# Stepwise swaps in a minibinder against aminoglycoside 2'-N-acetyltransferase

The target is aminoglycoside 2'-N-acetyltransferase from *Mycolicibacterium smegmatis*.

Target sequence: MLTQHVSEARTRGAIHTARLIHTSDLDQETRDGARRMVIEAFRDPSGDSDFTDDFTDDDWDHALGGMHALISHHGALIAHGAVVQRRLMYRGPDGRGHALRCGYVEAVAVREDRRGDGLGTAVLDALEQVIRGAYQIGALSASDIARPMYIARGWLSWEGPTSVLTPTEGIVRTPEDDRSLFVLPVDLPDGLELDTAREITCDWRSGDPW

Starting minibinder sequence: GDPIIAVYYVTLLDKNGNPVYLTVTQEVESPDDIPATIEVTFEDDGEEVTVEVPTEDLEKRVIR

Here is the predicted structure of the unmutated complex.
Amino acid sequence: MLTQHVSEARTRGAIHTARLIHTSDLDQETRDGARRMVIEAFRDPSGDSDFTDDFTDDDWDHALGGMHALISHHGALIAHGAVVQRRLMYRGPDGRGHALRCGYVEAVAVREDRRGDGLGTAVLDALEQVIRGAYQIGALSASDIARPMYIARGWLSWEGPTSVLTPTEGIVRTPEDDRSLFVLPVDLPDGLELDTAREITCDWRSGDPW
Amino acid sequence: GDPIIAVYYVTLLDKNGNPVYLTVTQEVESPDDIPATIEVTFEDDGEEVTVEVPTEDLEKRVIR
Repeated sequence: MLTQHVSEARTRGAIHTARLIHTSDLDQETRDGARRMVIEAFRDPSGDSDFTDDFTDDDWDHALGGMHALISHHGALIAHGAVVQRRLMYRGPDGRGHALRCGYVEAVAVREDRRGDGLGTAVLDALEQVIRGAYQIGALSASDIARPMYIARGWLSWEGPTSVLTPTEGIVRTPEDDRSLFVLPVDLPDGLELDTAREITCDWRSGDPW
Repeated sequence: GDPIIAVYYVTLLDKNGNPVYLTVTQEVESPDDIPATIEVTFEDDGEEVTVEVPTEDLEKRVIR
């Protein structure tokens, strides 16, 4: 108990517990609550974010089918993030193509009244565990306001062209997504080192491709 | 510097014996300040449950 009293004085506000749960295990009430919280969090991003557009139905759909990280306080959801499987295609300078198994991060949001207390970090700690355990690479498209958080965590800013593999026209450039992408290499094939100046291509989905 | 981040990977069982996968994040002053136990709270069938978990054998990471 003595250790608890000292810890309460210094760490009570800094300890966060994220629950990892697959979409298939979310009940409808929890899923709907997470969606509402994320929508509200995206309506008023601070700073000069290109994510001033409303969070769409497709954006929420992109967060489904994988693992969610949820933080609650007194029964109310205060932070969310998701990681879903994608394929990222990358061709190195030797001409070899790779289809990397990617944990793609979506819908990272902290309720506005709770920002600045490490909740986004705690969500990412949980999602990065999933990425390290199941994927070769993590990836995400970040708003401008979120960039410092990912840099501080050691994510790499992608500087090269972004593209999407379409169902009918092959690989198509996505210039609106250039310089928004971050990656986290965790288990790349032996001998592969990513050159972040080269083109990277995601698999197809409805809505925004990155 | 800033405090370091200790991240603990915890699996608990709910009242039905199903696993609950939790990631606990805590700011500490140094690795020597990792507490012997942490309190972990999760929701079990609509009720909050708090469990005291020893840290010695948990898988963990320390992030600067």

All structures and outcomes described here are computational predictions of the binding interface, not measurements.

## 1. I5M/V7Y

The I5M/V7Y variant shows far poorer predicted binding than the starting design, which remains the reference (the best design so far). On the binder's first strand, V7 originally rests against target helix residue D125, and I5 grazes it. The variant cannot be placed reliably on the target. The bulky tyrosine may crowd the helix, but neither swap is tested alone.

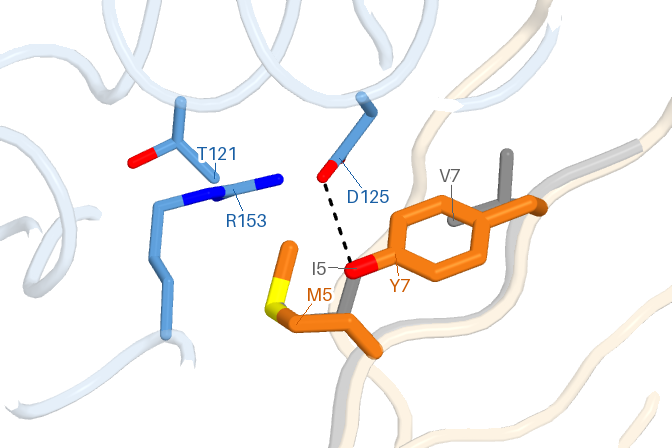
I5M/V7Y near target T121, D125 and R153, with old side chains in gray, new ones in orange and target residues in blue. Dashes in these pictures mark polar contacts in a single prediction; a bond that most other predictions lack is treated as absent in the text.

## 2. E27V/E39T

Relative to the reference, E27V/E39T leaves the predicted association essentially unaltered and is not retained. Binder V27 lies against target G13, replacing the glutamate's faint contacts with T11 and A14, while position 39 skims target I15 as before. Binder V28 and D33 gain contacts with target R12, but binder V24 loses target I15 and T17, so the changes may cancel.

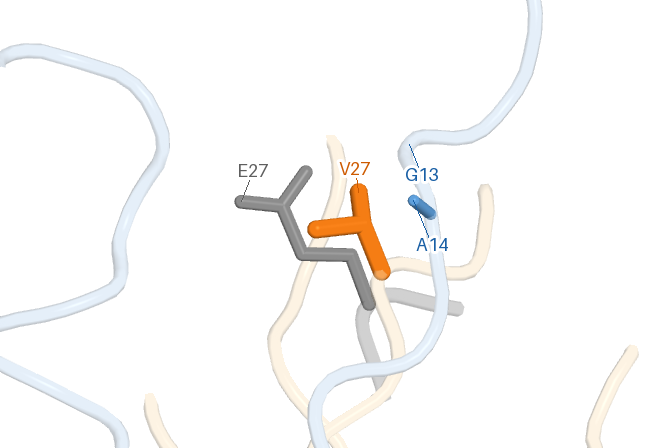
E27V beside target G13 and A14.

## 3. V7T/E29D

In silico, V7T/E29D should lower affinity slightly, and the reference stands. Binder T7 keeps the valine's contact with target D125 and adds a hydrogen bond to it. Binder D29 forms a salt bridge with target R12, where E29 had no stable partner. Binder V24 loses target I15, but the contacts do not clearly explain the decline.

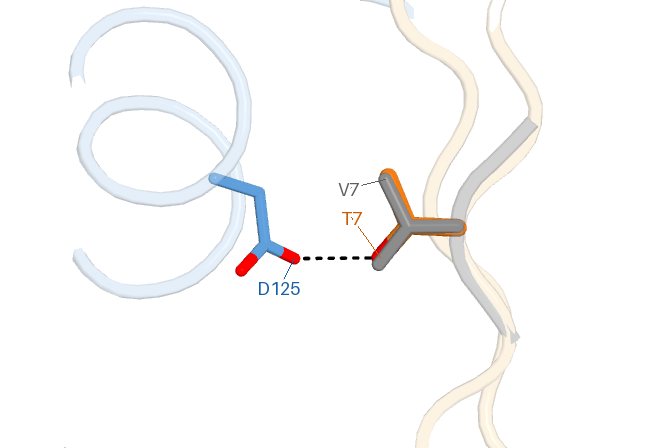
V7T beside target D125.

## 4. P35N/T41H

The P35N/T41H variant shows poorer predicted binding and is set aside. Binder loop position 35 goes from no stable contact to brushing target I15, and position 41 stays marginal to target T17. Binder E27 gains a salt bridge with target R10, while binder V24 loses target I15. Proline restricts backbone motion, so its removal may loosen the loop, although T41H could also contribute.

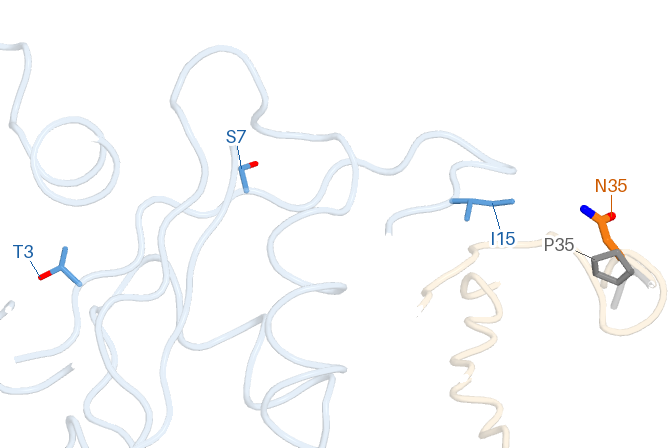
P35N with target T3, S7 and I15.

## 5. T23I/T25S

Relative to the reference, T23I/T25S strengthens the predicted association, and both swaps are carried forward. They lie on the binder's second strand and preserve its backbone hydrogen bonds to target strand residues A18 and H16.

Binder T23 touched target D125 and A126 and hydrogen-bonded to Q129. I23 instead nestles against target L20, A126 and Q129, suggesting that this site between strand and helix suits a nonpolar side chain. Binder S25 gives up the threonine's contact with target A122, keeps the hydrogen bond to D125 and adds one to R10. Binder E29 also pairs with target R12. The gain cannot be assigned to either swap alone.

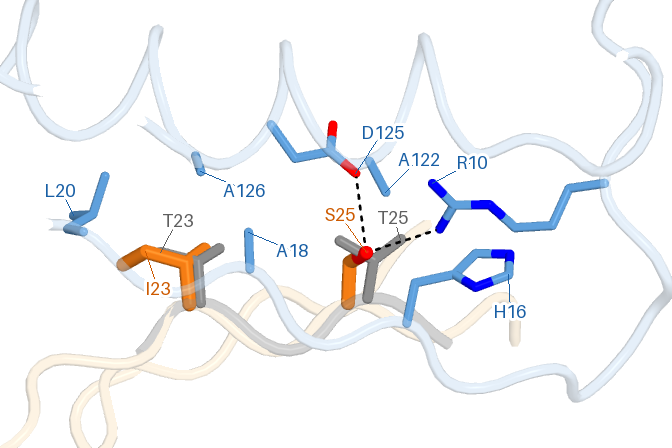
T23I/T25S among target R10, H16, A18, L20, A122, D125 and A126.

## 6. Y9I

In silico, Y9I should raise affinity for the target, and the variant becomes the reference. On the binder's first strand, Y9 made only glancing contact with target helix residue Q129, whereas I9 sits against it. A compact, branched side chain plausibly fits the glutamine's methylene groups better than an aromatic ring does. The gain belongs to this single swap and comes despite binder S25 losing its hydrogen bond to target R10.

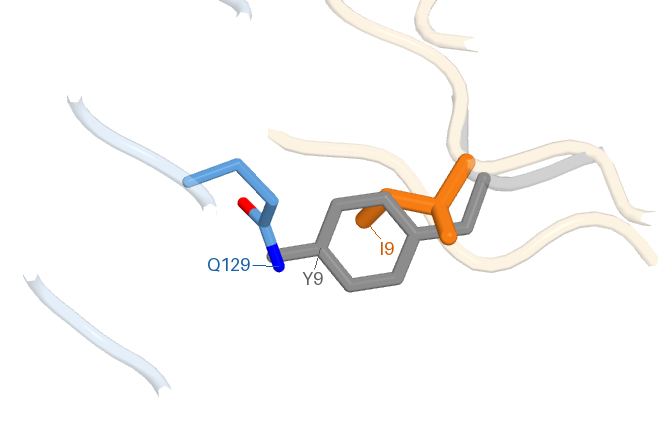
Y9I beside target Q129.

## 7. I23S/V40Y

The I23S/V40Y variant shows much poorer predicted binding and is discarded. Binder S23 retains the backbone bond to target A18 and contact with A126, but no longer reaches L20 or Q129. Serine probably underfills the space that isoleucine occupied. Binder position 40 only grazes target T17 in either form, yet V40Y may share responsibility, as nearby binder I38 loses target I15.

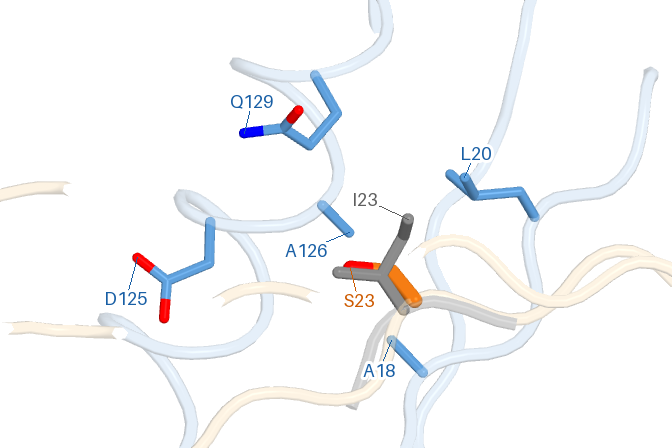
I23S with target A18, L20, D125, A126 and Q129.

## 8. I38V/E48N

Relative to the reference, I38V/E48N does not appreciably alter the modelled association, and neither swap is kept. Binder V38 meets target I15 as isoleucine did. Binder N48 loses the glutamate's hydrogen bond to the backbone of target H74, while binder I5 and S25 gain contacts with target R10. The H74 bond thus appears dispensable or readily offset.

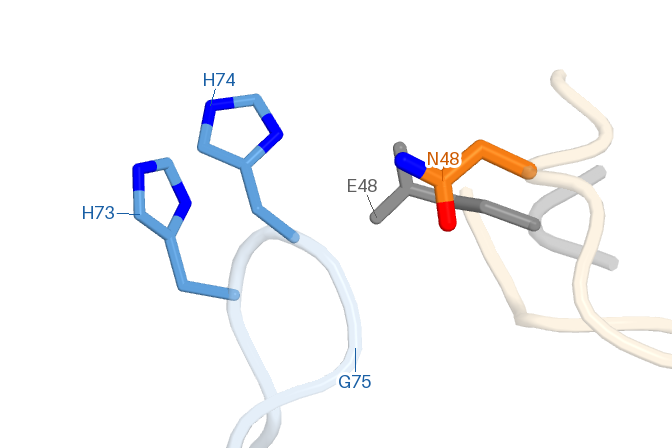
E48N near target H73, H74 and G75.

## 9. I5D/E29D

In silico, I5D/E29D should raise affinity, and both swaps enter the reference. Binder E29 has no persistent contact in the preceding reference, whereas D29 forms a salt bridge with target loop residue R12. Binder D5 sits more closely against target D125 than I5 did, although this brings two negative charges together. The salt bridge offers a plausible benefit, but E29D also appears in the slightly weaker variant of step 3, so it does not guarantee a gain.

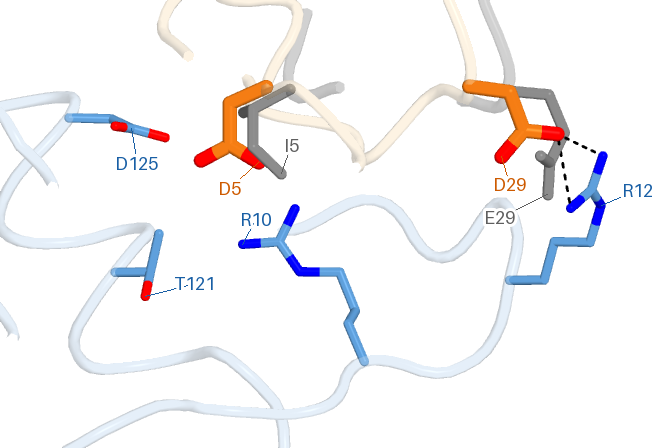
I5D/E29D with target R10, R12, T121 and D125.

## 10. L22Q

The L22Q variant shows far poorer predicted binding, so leucine stays. Binder L22, on the second strand, lies across target T17 and R19; with glutamine there, no dependable bound arrangement emerges. Leucine probably covers the threonine methyl group and the aliphatic stem of the arginine, a role that a polar amide fills poorly. This single swap marks position 22 as highly sensitive.

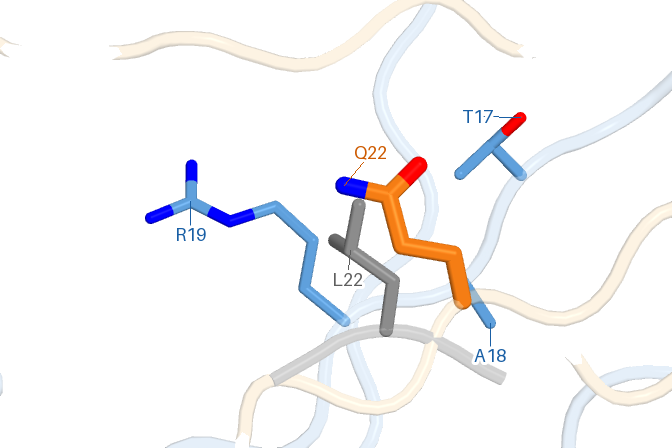
L22Q beside target T17, A18 and R19.

## 11. D5I

Relative to the reference, D5I slightly weakens the predicted association, and D5 is retained. The restored binder isoleucine only brushes target T121 and D125, while binder P3 and E27 gain contacts with target R12. This reversal isolates a small benefit of aspartate at position 5 despite the neighbouring like charge. Closer packing may account for it, but the contacts leave the cause uncertain.

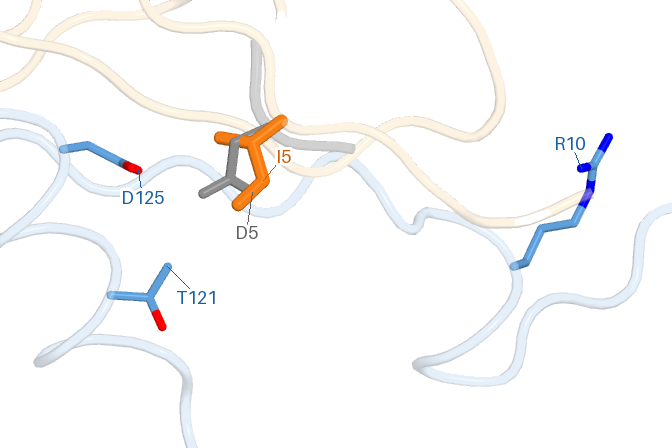
D5I near target R10, T121 and D125.

## 12. L22W/E48N

In silico, L22W/E48N should lower affinity sharply, and the pair is dropped. Binder W22 keeps the leucine's contacts with target T17 and R19 and adds A18, but binder V24 loses target T17. Binder N48 no longer engages target H74. Because E48N is tolerated alongside I38V in step 8, tryptophan is the likelier cause. Together with L22Q, this suggests that position 22 needs moderate size as well as nonpolar character.

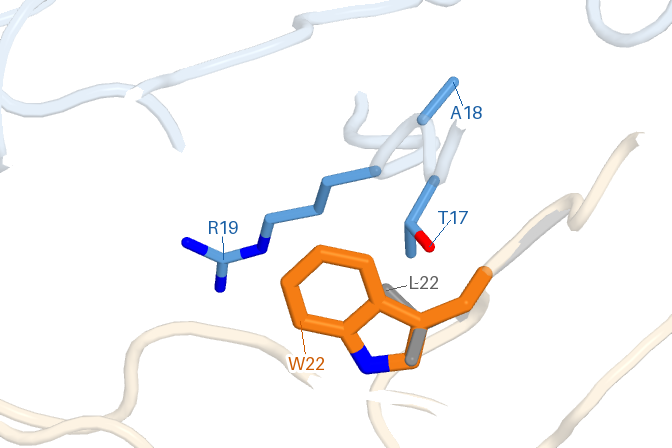
L22W beside target T17, A18 and R19.

## 13. E27D/K60L

The E27D/K60L variant shows essentially unchanged predicted binding and is not adopted. Where binder E27 skimmed target G13 and A14, D27 makes a salt bridge with target R10 and a backbone hydrogen bond with G13. Binder position 60 has no lasting contact as either lysine or leucine. The new polar contacts bring no evident benefit, perhaps because water competes for such groups.

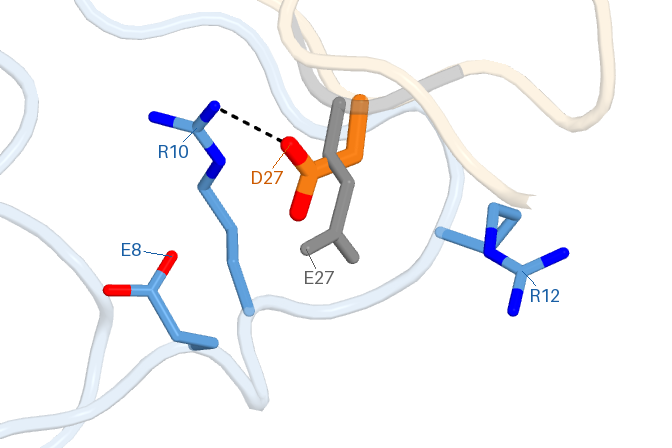
E27D with target E8, R10 and R12.

## 14. E27D/E39D

Relative to the reference, E27D/E39D leaves the computed association about the same, and the reference is kept. Binder D27 again exchanges faint loop contacts for a salt bridge with target R10, and binder D39 stays at the fringe of target I15. That isoleucine gains binder V24 as a partner but loses Q26. Both steps containing E27D suggest that pairing with target R10 adds little.

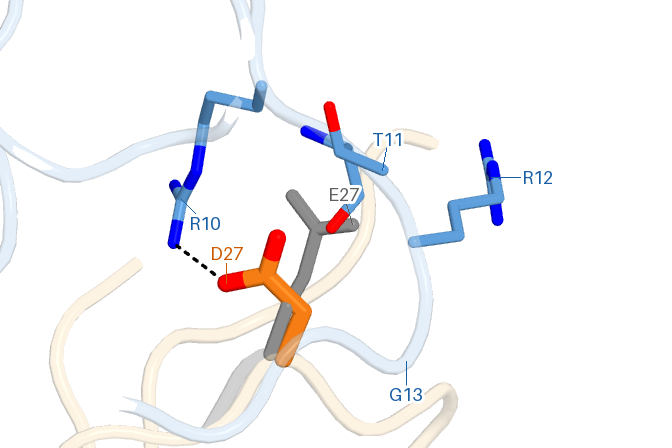
E27D with target R10, T11, R12 and G13.

## 15. E39W

In silico, E39W should lower affinity slightly, so glutamate remains. On the binder's third strand, E39 lightly touched target I15, whereas W39 leans on target Q4 and hydrogen-bonds to it through the binder backbone. Further contacts appear with target T11 and R12. These additions do not explain the small loss.

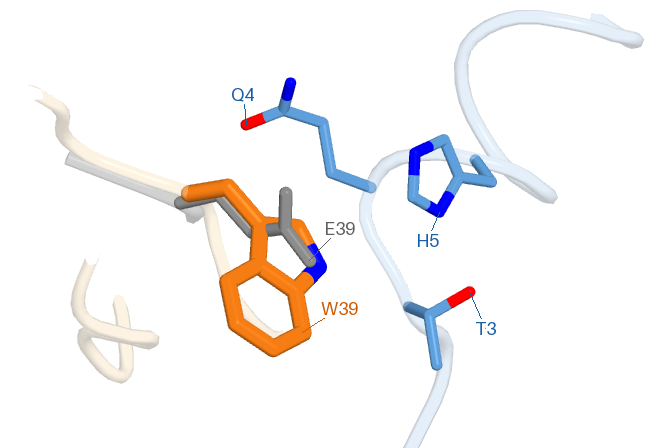
E39W near target T3, Q4 and H5.

## 16. I23T/Q26L

The I23T/Q26L variant shows much poorer predicted binding and is not kept. Like serine in step 7, binder T23 holds target A18 and A126 but loses L20 and Q129. Binder position 26 shifts from target I15 to G13, and binder V20 and V24 lose target R19 and T17, respectively. Packing thus thins along the second strand. This fits a preference for isoleucine at position 23, although Q26L may contribute.

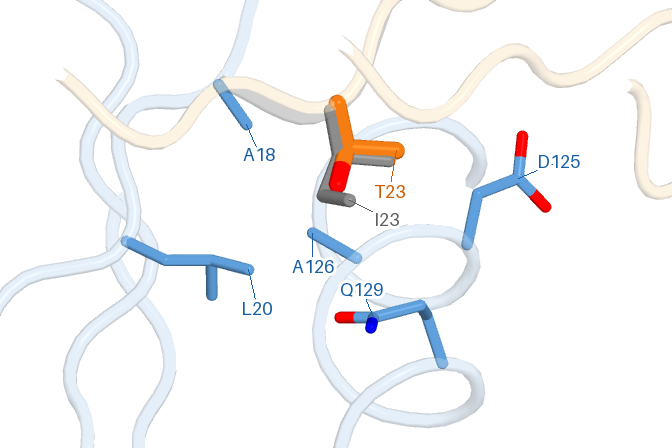
I23T with target A18, L20, D125, A126 and Q129.

## 17. I23R/T41L

Relative to the reference, I23R/T41L greatly weakens the predicted association and is discarded. The modelled complex is too uncertain for new contacts to be assigned. Binder I23 sat among target L20, A126 and Q129, a site probably ill suited to a long, charged arginine. Binder T41 only grazed target T17, making its swap the less likely cause, though it is not excluded.

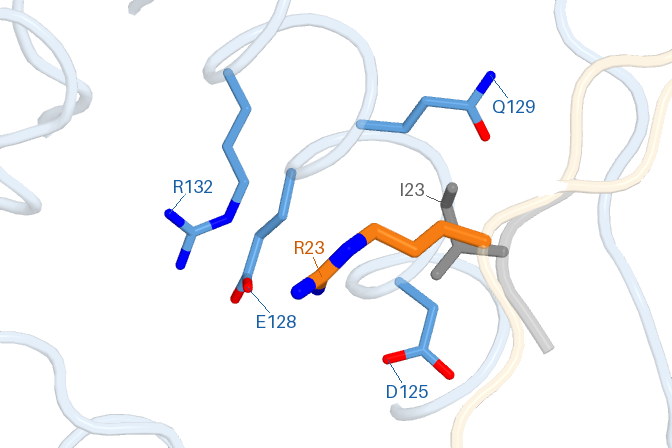
I23R, with the old binder superimposed on the new pose, near target D125, E128, Q129 and R132.

## 18. S25T/E39Y

In silico, S25T/E39Y should lower affinity, and the reference stands. Binder T25 keeps the serine's backbone bond to target H16, adds packing against A122 and D125, and hydrogen-bonds to D125. Binder Y39, like the glutamate, scarcely reaches target I15. The contacts do not account for the decline. It is compatible both with a preference for serine at position 25 (step 5) and with a cost of aromatic bulk at position 39 (step 15).

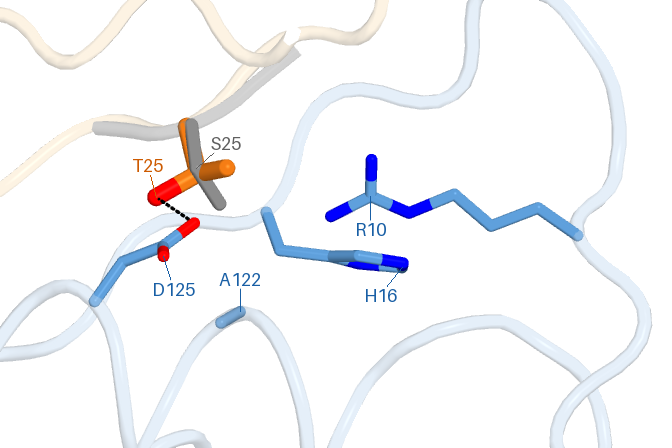
S25T among target R10, H16, A122 and D125.

## 19. D29W/R61Q

The D29W/R61Q variant shows poorer predicted binding and is not carried forward. Binder W29 exchanges the aspartate's salt bridge with target R12 for contacts with R10 and T11, including a hydrogen bond to the R10 backbone. On the binder's fifth strand, R61 lay against target R132, whereas Q61 hydrogen-bonds to target Q129. Either lost interaction could underlie the result.

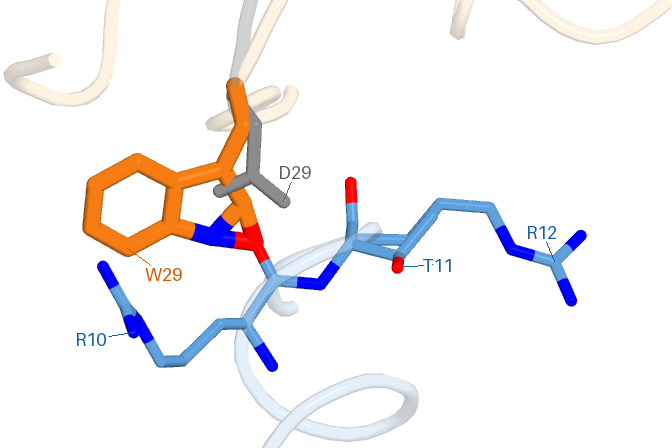
D29W beside target R10, T11 and R12.

## Final design

The best design overall is the reference established in step 9, I5D/Y9I/T23I/T25S/E29D. It is predicted to bind far better than the starting design, and its interface is modelled with confidence.

Final sequence: GDPIDAVYIVTLLDKNGNPVYLIVSQEVDSPDDIPATIEVTFEDDGEEVTVEVPTEDLEKRVIR

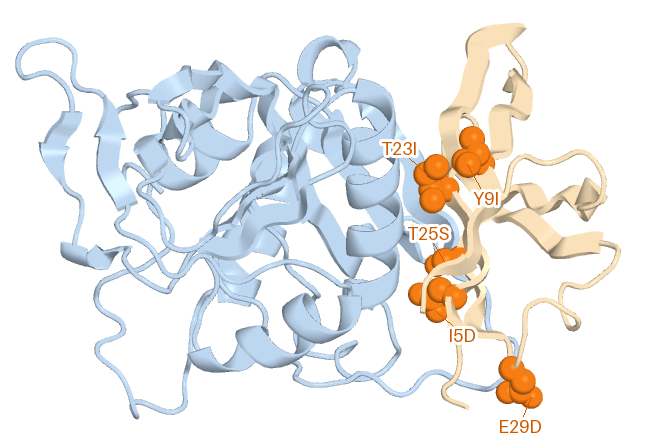
The final complex, with the target in pale blue, the binder in pale orange and side chains that differ from the start as orange spheres.

## What the target wants from a binder

The predictions favor a binder strand that pairs with the target's own, through backbone hydrogen bonds from binder positions 21, 23 and 25 to target L20, A18 and H16. Medium-sized aliphatic side chains appear to carry this interface: binder L22 across target T17 and R19, and binder I23 against target L20, A126 and Q129. Binder V20, V24, Q26 and I38 extend the packing along target R19, T17 and I15.

Against the target helix, the predictions favor isoleucine over tyrosine at binder position 9 and, slightly, aspartate over isoleucine at position 5. Valine at 7, serine at 25, an aspartate at 29 pairing with target R12, and arginine at 61 also belong to the preferred design, although their support comes from paired swaps.

The predictions disfavor glutamine at binder position 22 and, with the same caveat about pairs, tryptophan at 22, small polar residues or arginine at 23, and added bulk at 5 and 7. Extra contacts with target Q4, R10 or T11 bring no consistent predicted gain, so preserving the nonpolar fit along the paired strand takes priority over adding them.